Engineer: The target is a DUF6894 family protein from Roseovarius, possibly just one domain of it. Its sequence is: MAHFYFDVNDGRKRSVDDYGVTYNIKDEAKQAAMRELSLIIRDDLPDGERANYVVTVRDETSTPIYVVMAAVMGESLLEYT

The starting design is a 76-residue minibinder: SVERLLRSLSEFLDDISENVDYAKEMGFLSSEKVKQGFQAQLDSIQSALDRLDPDNPMVKEIRRKLREAKEKVGNN

Folding the sequences together gives this model.
Amino acid sequence: MAHFYFDVNDGRKRSVDDYGVTYNIKDEAKQAAMRELSLIIRDDLPDGERANYVVTVRDETSTPIYVVMAAVMGESLLEYT
Amino acid sequence: SVERLLRSLSEFLDDISENVDYAKEMGFLSSEKVKQGFQAQLDSIQSALDRLDPDNPMVKEIRRKLREAKEKVGNN
Repeated sequence: MAHFYFDVNDGRKRSVDDYGVTYNIKDEAKQAAMRELSLIIRDDLPDGERANYVVTVRDETSTPIYVVMAAVMGESLLEYT
Repeated sequence: SVERLLRSLSEFLDDISENVDYAKEMGFLSSEKVKQGFQAQLDSIQSALDRLDPDNPMVKEIRRKLREAKEKVGNN
């Protein structure tokens, strides 16, 4: 079992995780980071424009051990008709 | 509108640039996968700009910012 911290950066605000979560193995923390990213995008799905996220997993020594990134940008093509 | 699109691209580019700075500060920008991830995002902006009027002042400014961001990704 190990304790992991999940930081989120959206290009405007850096959210540092001071609480963390314990998992049995590192692979569970990697999956949790991907799930967190999916939930952030779903909940923050903007009224049109963009989402750019970096979720960083740190171990108990504050060392980054995994990162997942996502970028979403919506664009209307009606301006080209 | 083209102006709305350009504003969106500029803001998206600003967000990417901040995340590149963060990756550099945290020490993981040296990862090839991380660099490739940022490059893919920057290439997407380049592709959108290539469909627009190159003489538009906002297009020129965004191309300049894009060039600087690409250099940041490559010069860690």

What is the site like?

Analyst: It consists mostly of strands and adjoining loops, with a mix of charged, polar and hydrophobic side chains. Every structure and outcome here reflects a computed view of the interface, not a laboratory measurement.

Engineer: The first design changes the binder's L to M at position 9 and F to I at position 38. Does predicted binding increase, decrease or stay unchanged?

Analyst: L9 is in helix 1 and F38 in helix 2. Their contacts are unknown, because the starting design cannot be placed reliably on the target. Predicted binding decreases, and the variant's placement is too uncertain to show why.

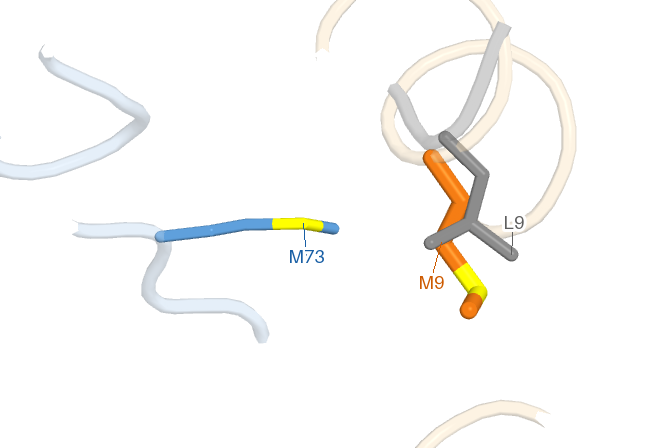
L to M at position 9 near target M73, with the old side chain gray, the new one orange and target residues blue. Throughout, dashed lines are the polar contacts of just the one model drawn; the discussion ignores those that don't recur across predictions.

Engineer: Is I to V at position 45 expected to bind worse than the parent sequence, meaning the best so far?

Analyst: I45 sits in helix 2, with no reliable contacts to go on. The predictions are comparable, so the parent sequence stays. Removing a methyl group leaves the docking unresolved.

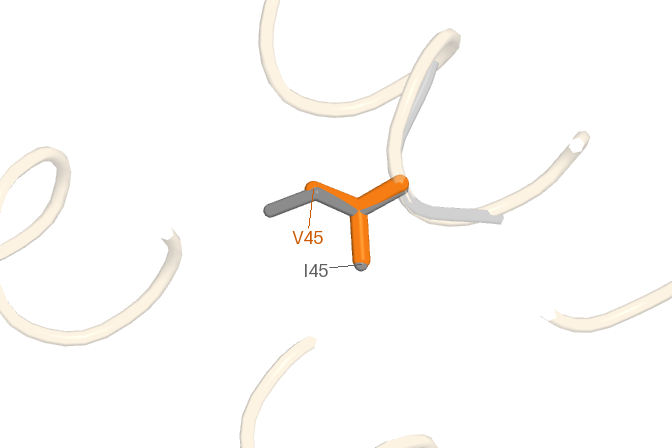
I to V at position 45, with no target residue close enough to draw.

Engineer: What's the predicted outcome of L to F at position 5 with F to E at position 28?

Analyst: L5 is in helix 1 and F28 in a loop, neither with known partners. The outcome is a reduction. One site gains bulk and the other a charge, but no dependable pose explains the loss.

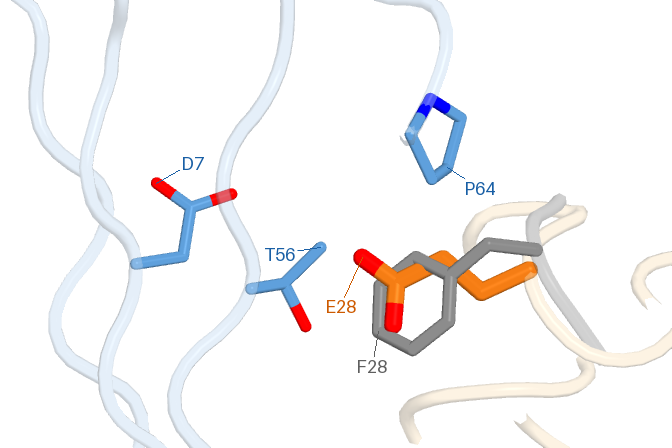
F to E at position 28 near target D7, T56 and P64, with the old binder laid onto the new pose.

Engineer: Can R to E at position 4 with Y to A at position 22 be regarded as beneficial?

Analyst: Both are helix 1 residues whose contacts are undetermined. The pair is predicted to be detrimental. Placement stays uncertain, and either the charge reversal or the missing ring could be responsible.

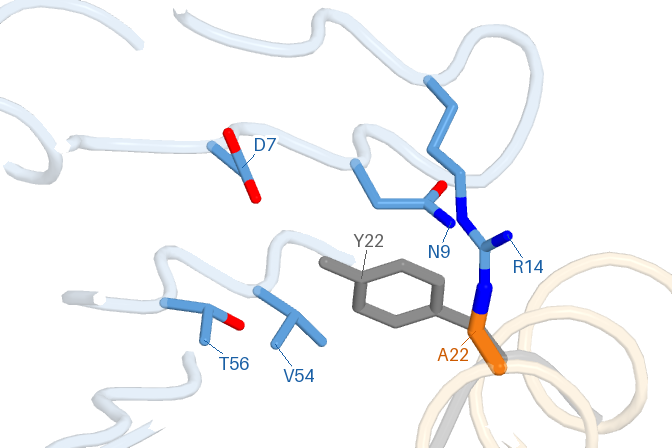
Y to A at position 22 near target N9, R14, V54 and T56.

Engineer: How would you classify L to M at position 9 with E to Y at position 25?

Analyst: These also lie in helix 1 without assignable contacts. Predicted binding is decreased, again with no trustworthy structure to interpret. The starting design remains the parent sequence.

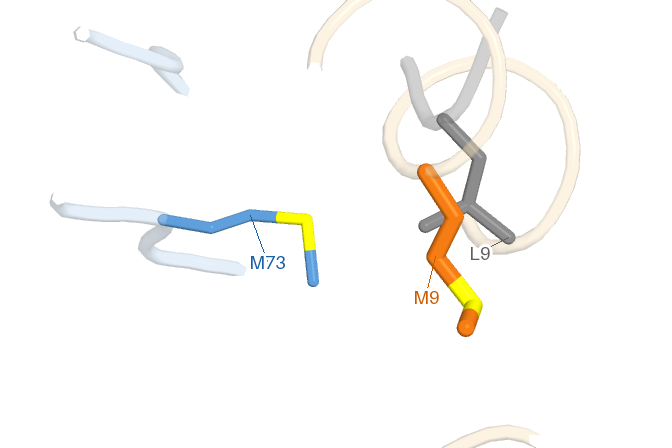
L to M at position 9 beside target M73.

Engineer: Is D to R at position 15 with G to A at position 37 predicted to be worse than the parent sequence?

Analyst: D15 in helix 1 and G37 in helix 2 have no established partners. This design is predicted to bind better, and both substitutions carry forward. It now has a defined pose: R15 hydrogen-bonds to the backbone of target D10 and rests against G11, R12 and A51, despite R12's like charge. A37 grazes target M69. Arginine's reach may anchor the loop while alanine steadies its helix, but their contributions cannot be separated.

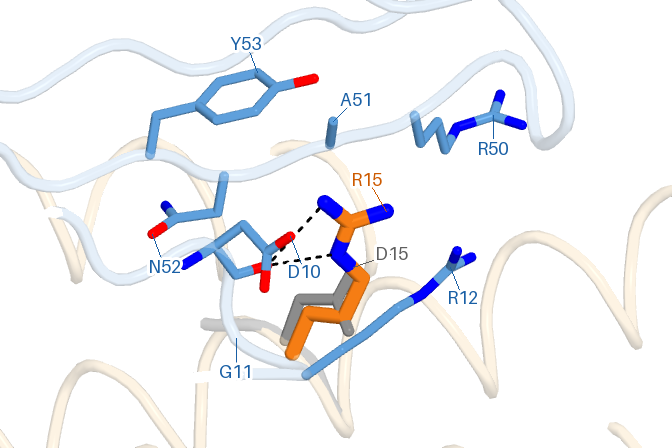
D to R at position 15 among target D10, G11, R12 and A51.

Engineer: What comes of E to D at position 18 with Y to F at position 22?

Analyst: In helix 1, E18 touches target G11, while Y22 lies against target N9, R14 and V54 and hydrogen-bonds to T56. The prediction is a reduction in binding. D18 gains a hydrogen bond to target N9 and a salt bridge to R14, but F22 loses T56 and V54, and binder N19 loses its bond to the backbone of target N52. Those losses may outweigh the gains.

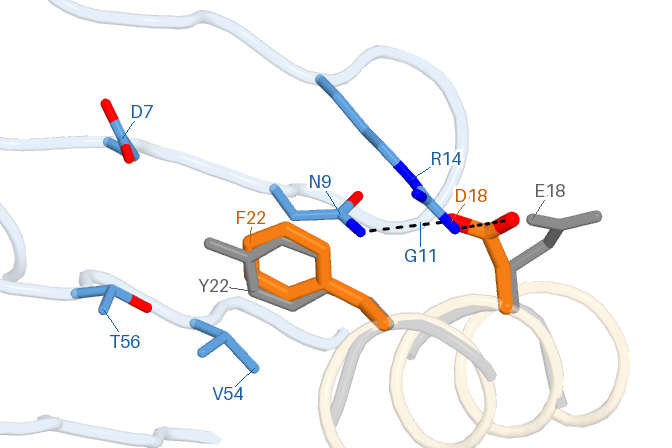
Y to F at position 22 and E to D at position 18, with target N9, G11, R14, V54 and T56.

Engineer: Is R to N at position 15 with N to D at position 19 expected to help engagement?

Analyst: R15 holds the target loop around G11. N19, a helical turn along, hydrogen-bonds to target N9 and to N52's side chain and backbone, and touches V54. The pair is predicted to be detrimental, and the pose becomes uncertain. Asparagine may be too short at 15, and aspartate at 19 lacks the amide's hydrogen-bond donor.

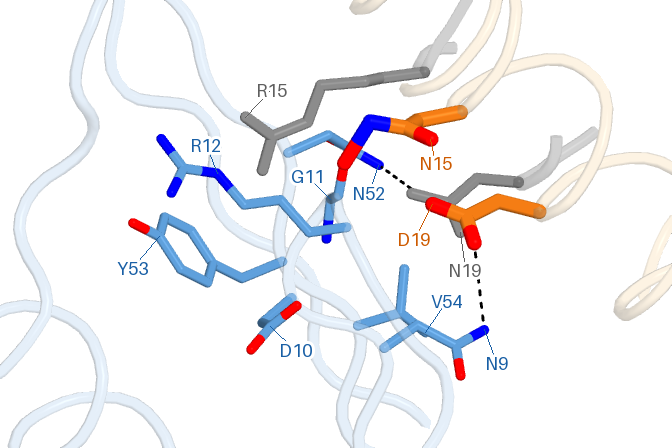
R to N at position 15 and N to D at position 19, with target N9, D10, G11 and N52.

Engineer: Classify the effect of R to W at position 15 with E to D at position 25.

Analyst: R15 has those same loop contacts, and E25 forms a salt bridge with target R14. Predicted binding is greatly decreased, with no reliable docking. A rigid ring may fit poorly where flexible arginine reaches the backbone, and the shorter acid may miss R14.

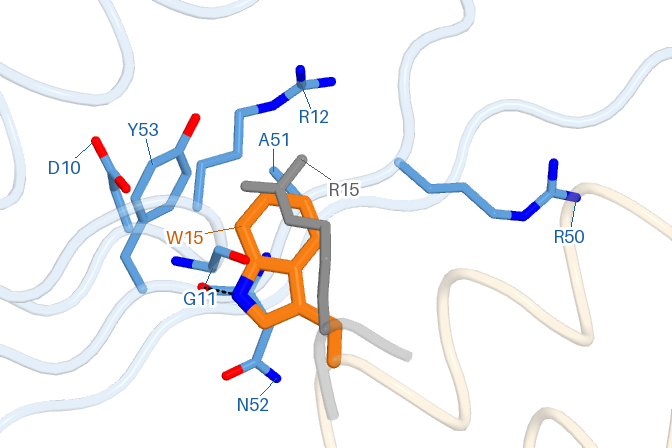
R to W at position 15 near target D10, G11, R12 and A51.

Engineer: Is Q to G at position 41 with I to V at position 45 modelled as a worse binder than the parent sequence?

Analyst: In helix 2, Q41 hydrogen-bonds to target N52 and touches A71, while I45 makes no lasting contact. The design is predicted to be better, and both substitutions stay. G41 only brushes target M73, and V45 remains off the interface. Binder I16 now meets target N52, and binder N19 gains a bond to the target's G11 backbone while losing the one to N9. Removing glutamine may let helix 1 settle differently. Valine alone makes little difference in the starting design, but could matter here.

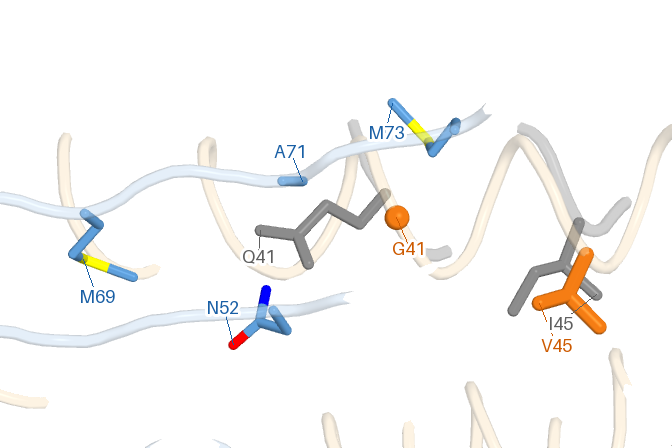
Q to G at position 41 and I to V at position 45, with target N52, M69, A71 and M73.

Engineer: What's the computed binding outcome of A to S at position 48?

Analyst: A48, in helix 2, has no consistent target contact. The prediction is an improvement, so serine joins the parent sequence. S48 lightly touches target E75. A small hydroxyl may suit that charged edge, though so faint a contact explains little.

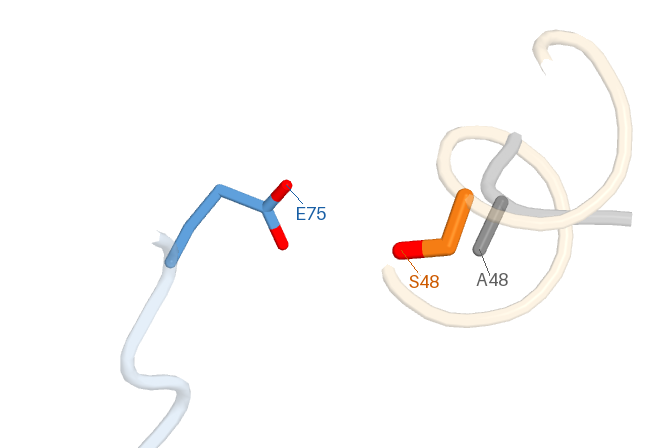
A to S at position 48 beside target E75.

Engineer: Can D to R at position 21 with S to H at position 31 be considered beneficial?

Analyst: D21 in helix 1 just reaches target R14, and the loop residue S31 has no steady partner. The pair is predicted to be beneficial, and both are kept. Yet R21 puts a positive charge near target R14, and H31 finds no partner either, so the contacts don't explain the gain.

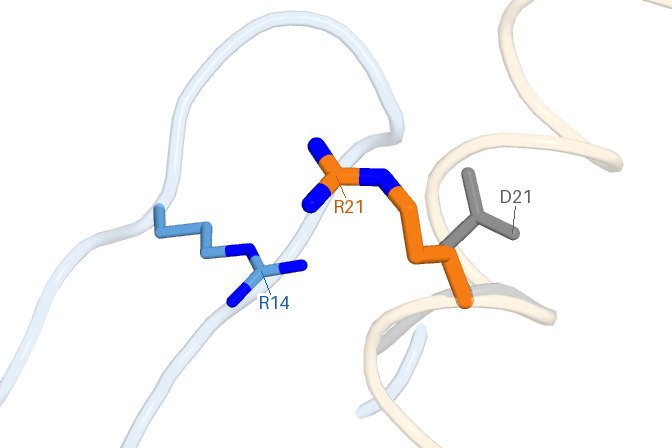
D to R at position 21 beside target R14.

Engineer: Does predicted binding rise, fall or hold with M to A at position 26 and G to S at position 41?

Analyst: M26 in helix 1 leans on target P64, and G41 skims target M73. Predicted binding falls. A26 hardly reaches P64, while S41 hydrogen-bonds to target N52. Lost hydrophobic packing could be the cost, or a side chain at 41 may be unwelcome even when it forms a bond.

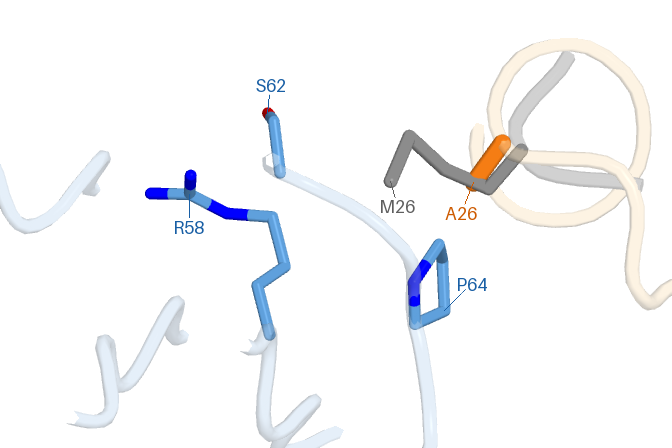
M to A at position 26 near target R58, S62 and P64.

Engineer: Is F to D at position 28 with S to V at position 48 expected to be worse than the parent sequence?

Analyst: F28 covers target P64 and V67, and S48 sits at the fringe of target R50 and E75. Yes, predicted binding is far worse, and the binder has no clear placement. A charge facing that hydrophobic patch is a plausible cause, though valine also removes the favored serine.

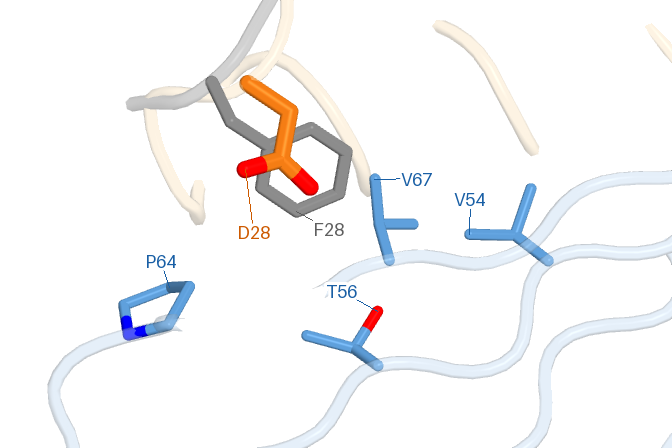
F to D at position 28, overlaid on the parent's pose, with target V54, T56, P64 and V67.

Engineer: What results from E to D at position 18 with F to D at position 38?

Analyst: E18 touches target G11 and now pairs with R14, while F38 nestles against target V54 and M69. The result is a large predicted reduction, leaving no credible pose. Burying aspartate against nonpolar residues is probably costly. However, both designs containing D18 lose ground, so it may contribute.

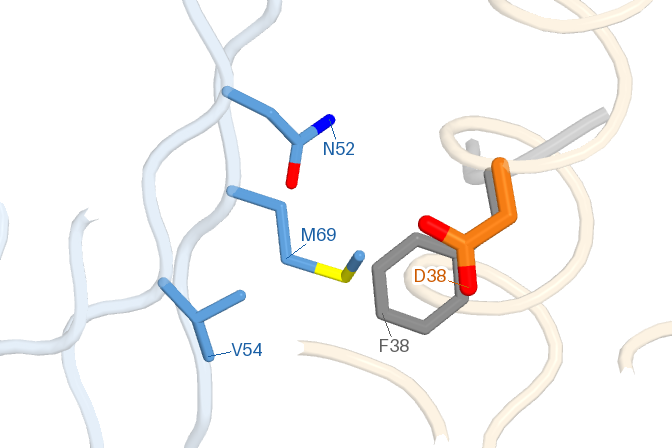
F to D at position 38, overlaid on the parent's pose, with target N52, V54 and M69.

Engineer: Is L to F at position 9 with R to K at position 51 predicted to be good for engagement?

Analyst: L9 lies against target R50, and R51 in helix 2 forms a salt bridge with target E75. The pair is predicted to be strongly detrimental. F9 still meets R50, but binder S8 loses its hydrogen bond to that residue, and K51 does not hold E75. The ring may disturb the local fit, and lysine may lack arginine's reach.

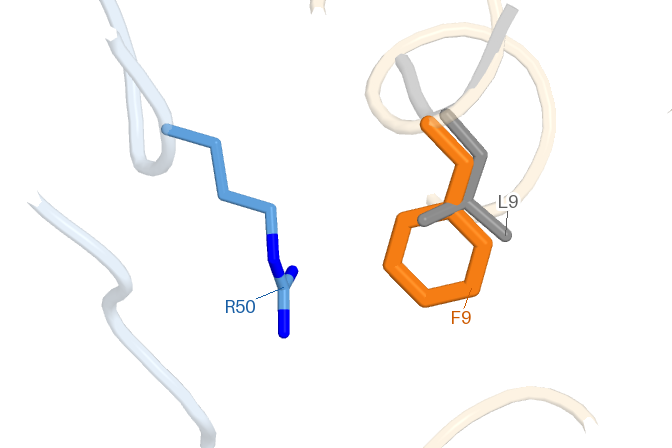
L to F at position 9 beside target R50.

Engineer: How do you classify D to E at position 14 with I to V at position 16?

Analyst: In helix 1, D14 has marginal contact with target G11, and I16 rests on target N52. Predicted binding is decreased. E14 and V16 keep the same contacts, so the cause is not evident.

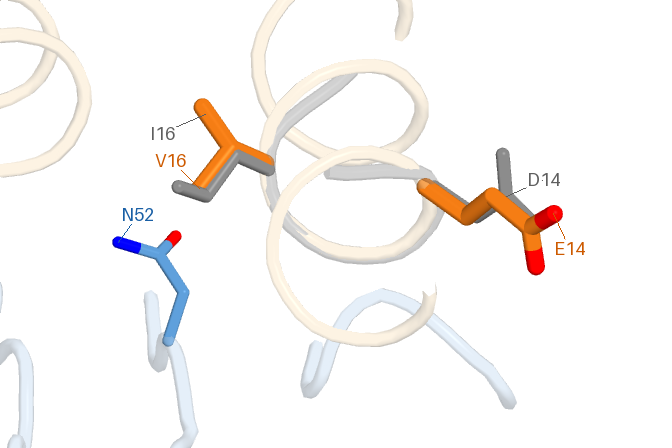
I to V at position 16 and D to E at position 14, with target N52.

Engineer: Is N to I at position 19 with Y to H at position 22 predicted to bind worse than the parent sequence?

Analyst: N19 hydrogen-bonds to target N52 and the backbones of G11 and N52, and touches N9 and V54. Y22 bonds to target T56 and lies against N9 and R14. Yes, it is predicted to be far worse, with no settled pose. Isoleucine's side chain cannot hydrogen-bond, and histidine may fall short of T56.

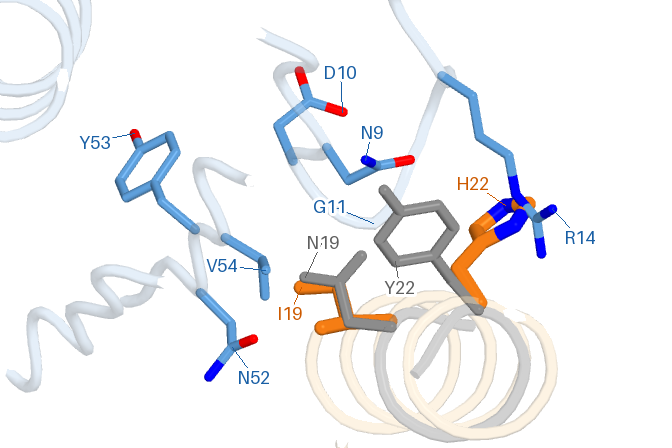
N to I at position 19 and Y to H at position 22, overlaid on the parent's pose, with target N9, G11, N52 and T56.

Engineer: Which design is best overall?

Analyst: The one carrying R15, R21, H31, A37, G41, V45 and S48. It is predicted to bind far better than the start, with a confidently modelled interface: SVERLLRSLSEFLDRISENVRYAKEMGFLSHEKVKQAFQAGLDSVQSSLDRLDPDNPMVKEIRRKLREAKEKVGNN

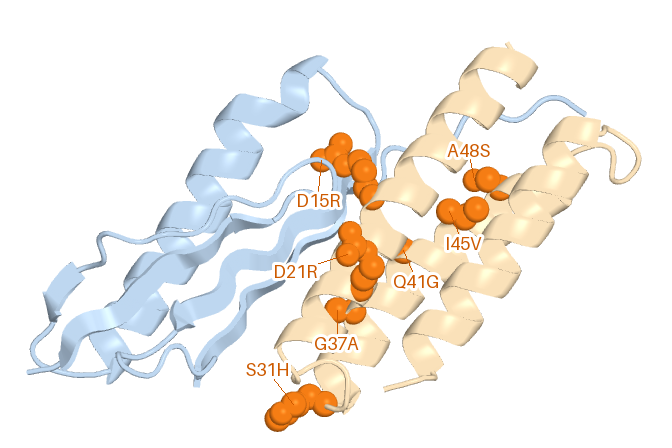
The final complex, with the target pale blue, the binder pale orange and side chains that differ from the start as orange spheres.

Engineer: What does this target want from a binder?

Analyst: Most substitutions come in pairs, so individual roles are inferred. Along helix 1, the predictions favor side chains that reach and hydrogen-bond: arginine at 15 for the target's D10 backbone, asparagine at 19 for G11 and N52, and tyrosine at 22 for T56. Binder E11 pairs with target R12, and binder E18 and E25 with target R14.

They also favor hydrophobic cover, with binder M26 and F28 over the target's P64 and V67 patch, F38 on target V54 and M69, and V34 and A37 beside that methionine. At the other end, binder S8, L9 and F12 meet target R50, while S48 and R51 face target E75. Glycine is the preferred residue among those tried at 41.

The predictions argue against acids in place of F28 or F38, shorter side chains at 18, 25 or 26, and replacing R15, N19 or Y22. Even conservative swaps at 9 and 51 fare badly together, so matching charge or hydrophobicity appears insufficient without the reach and shape that this site favors.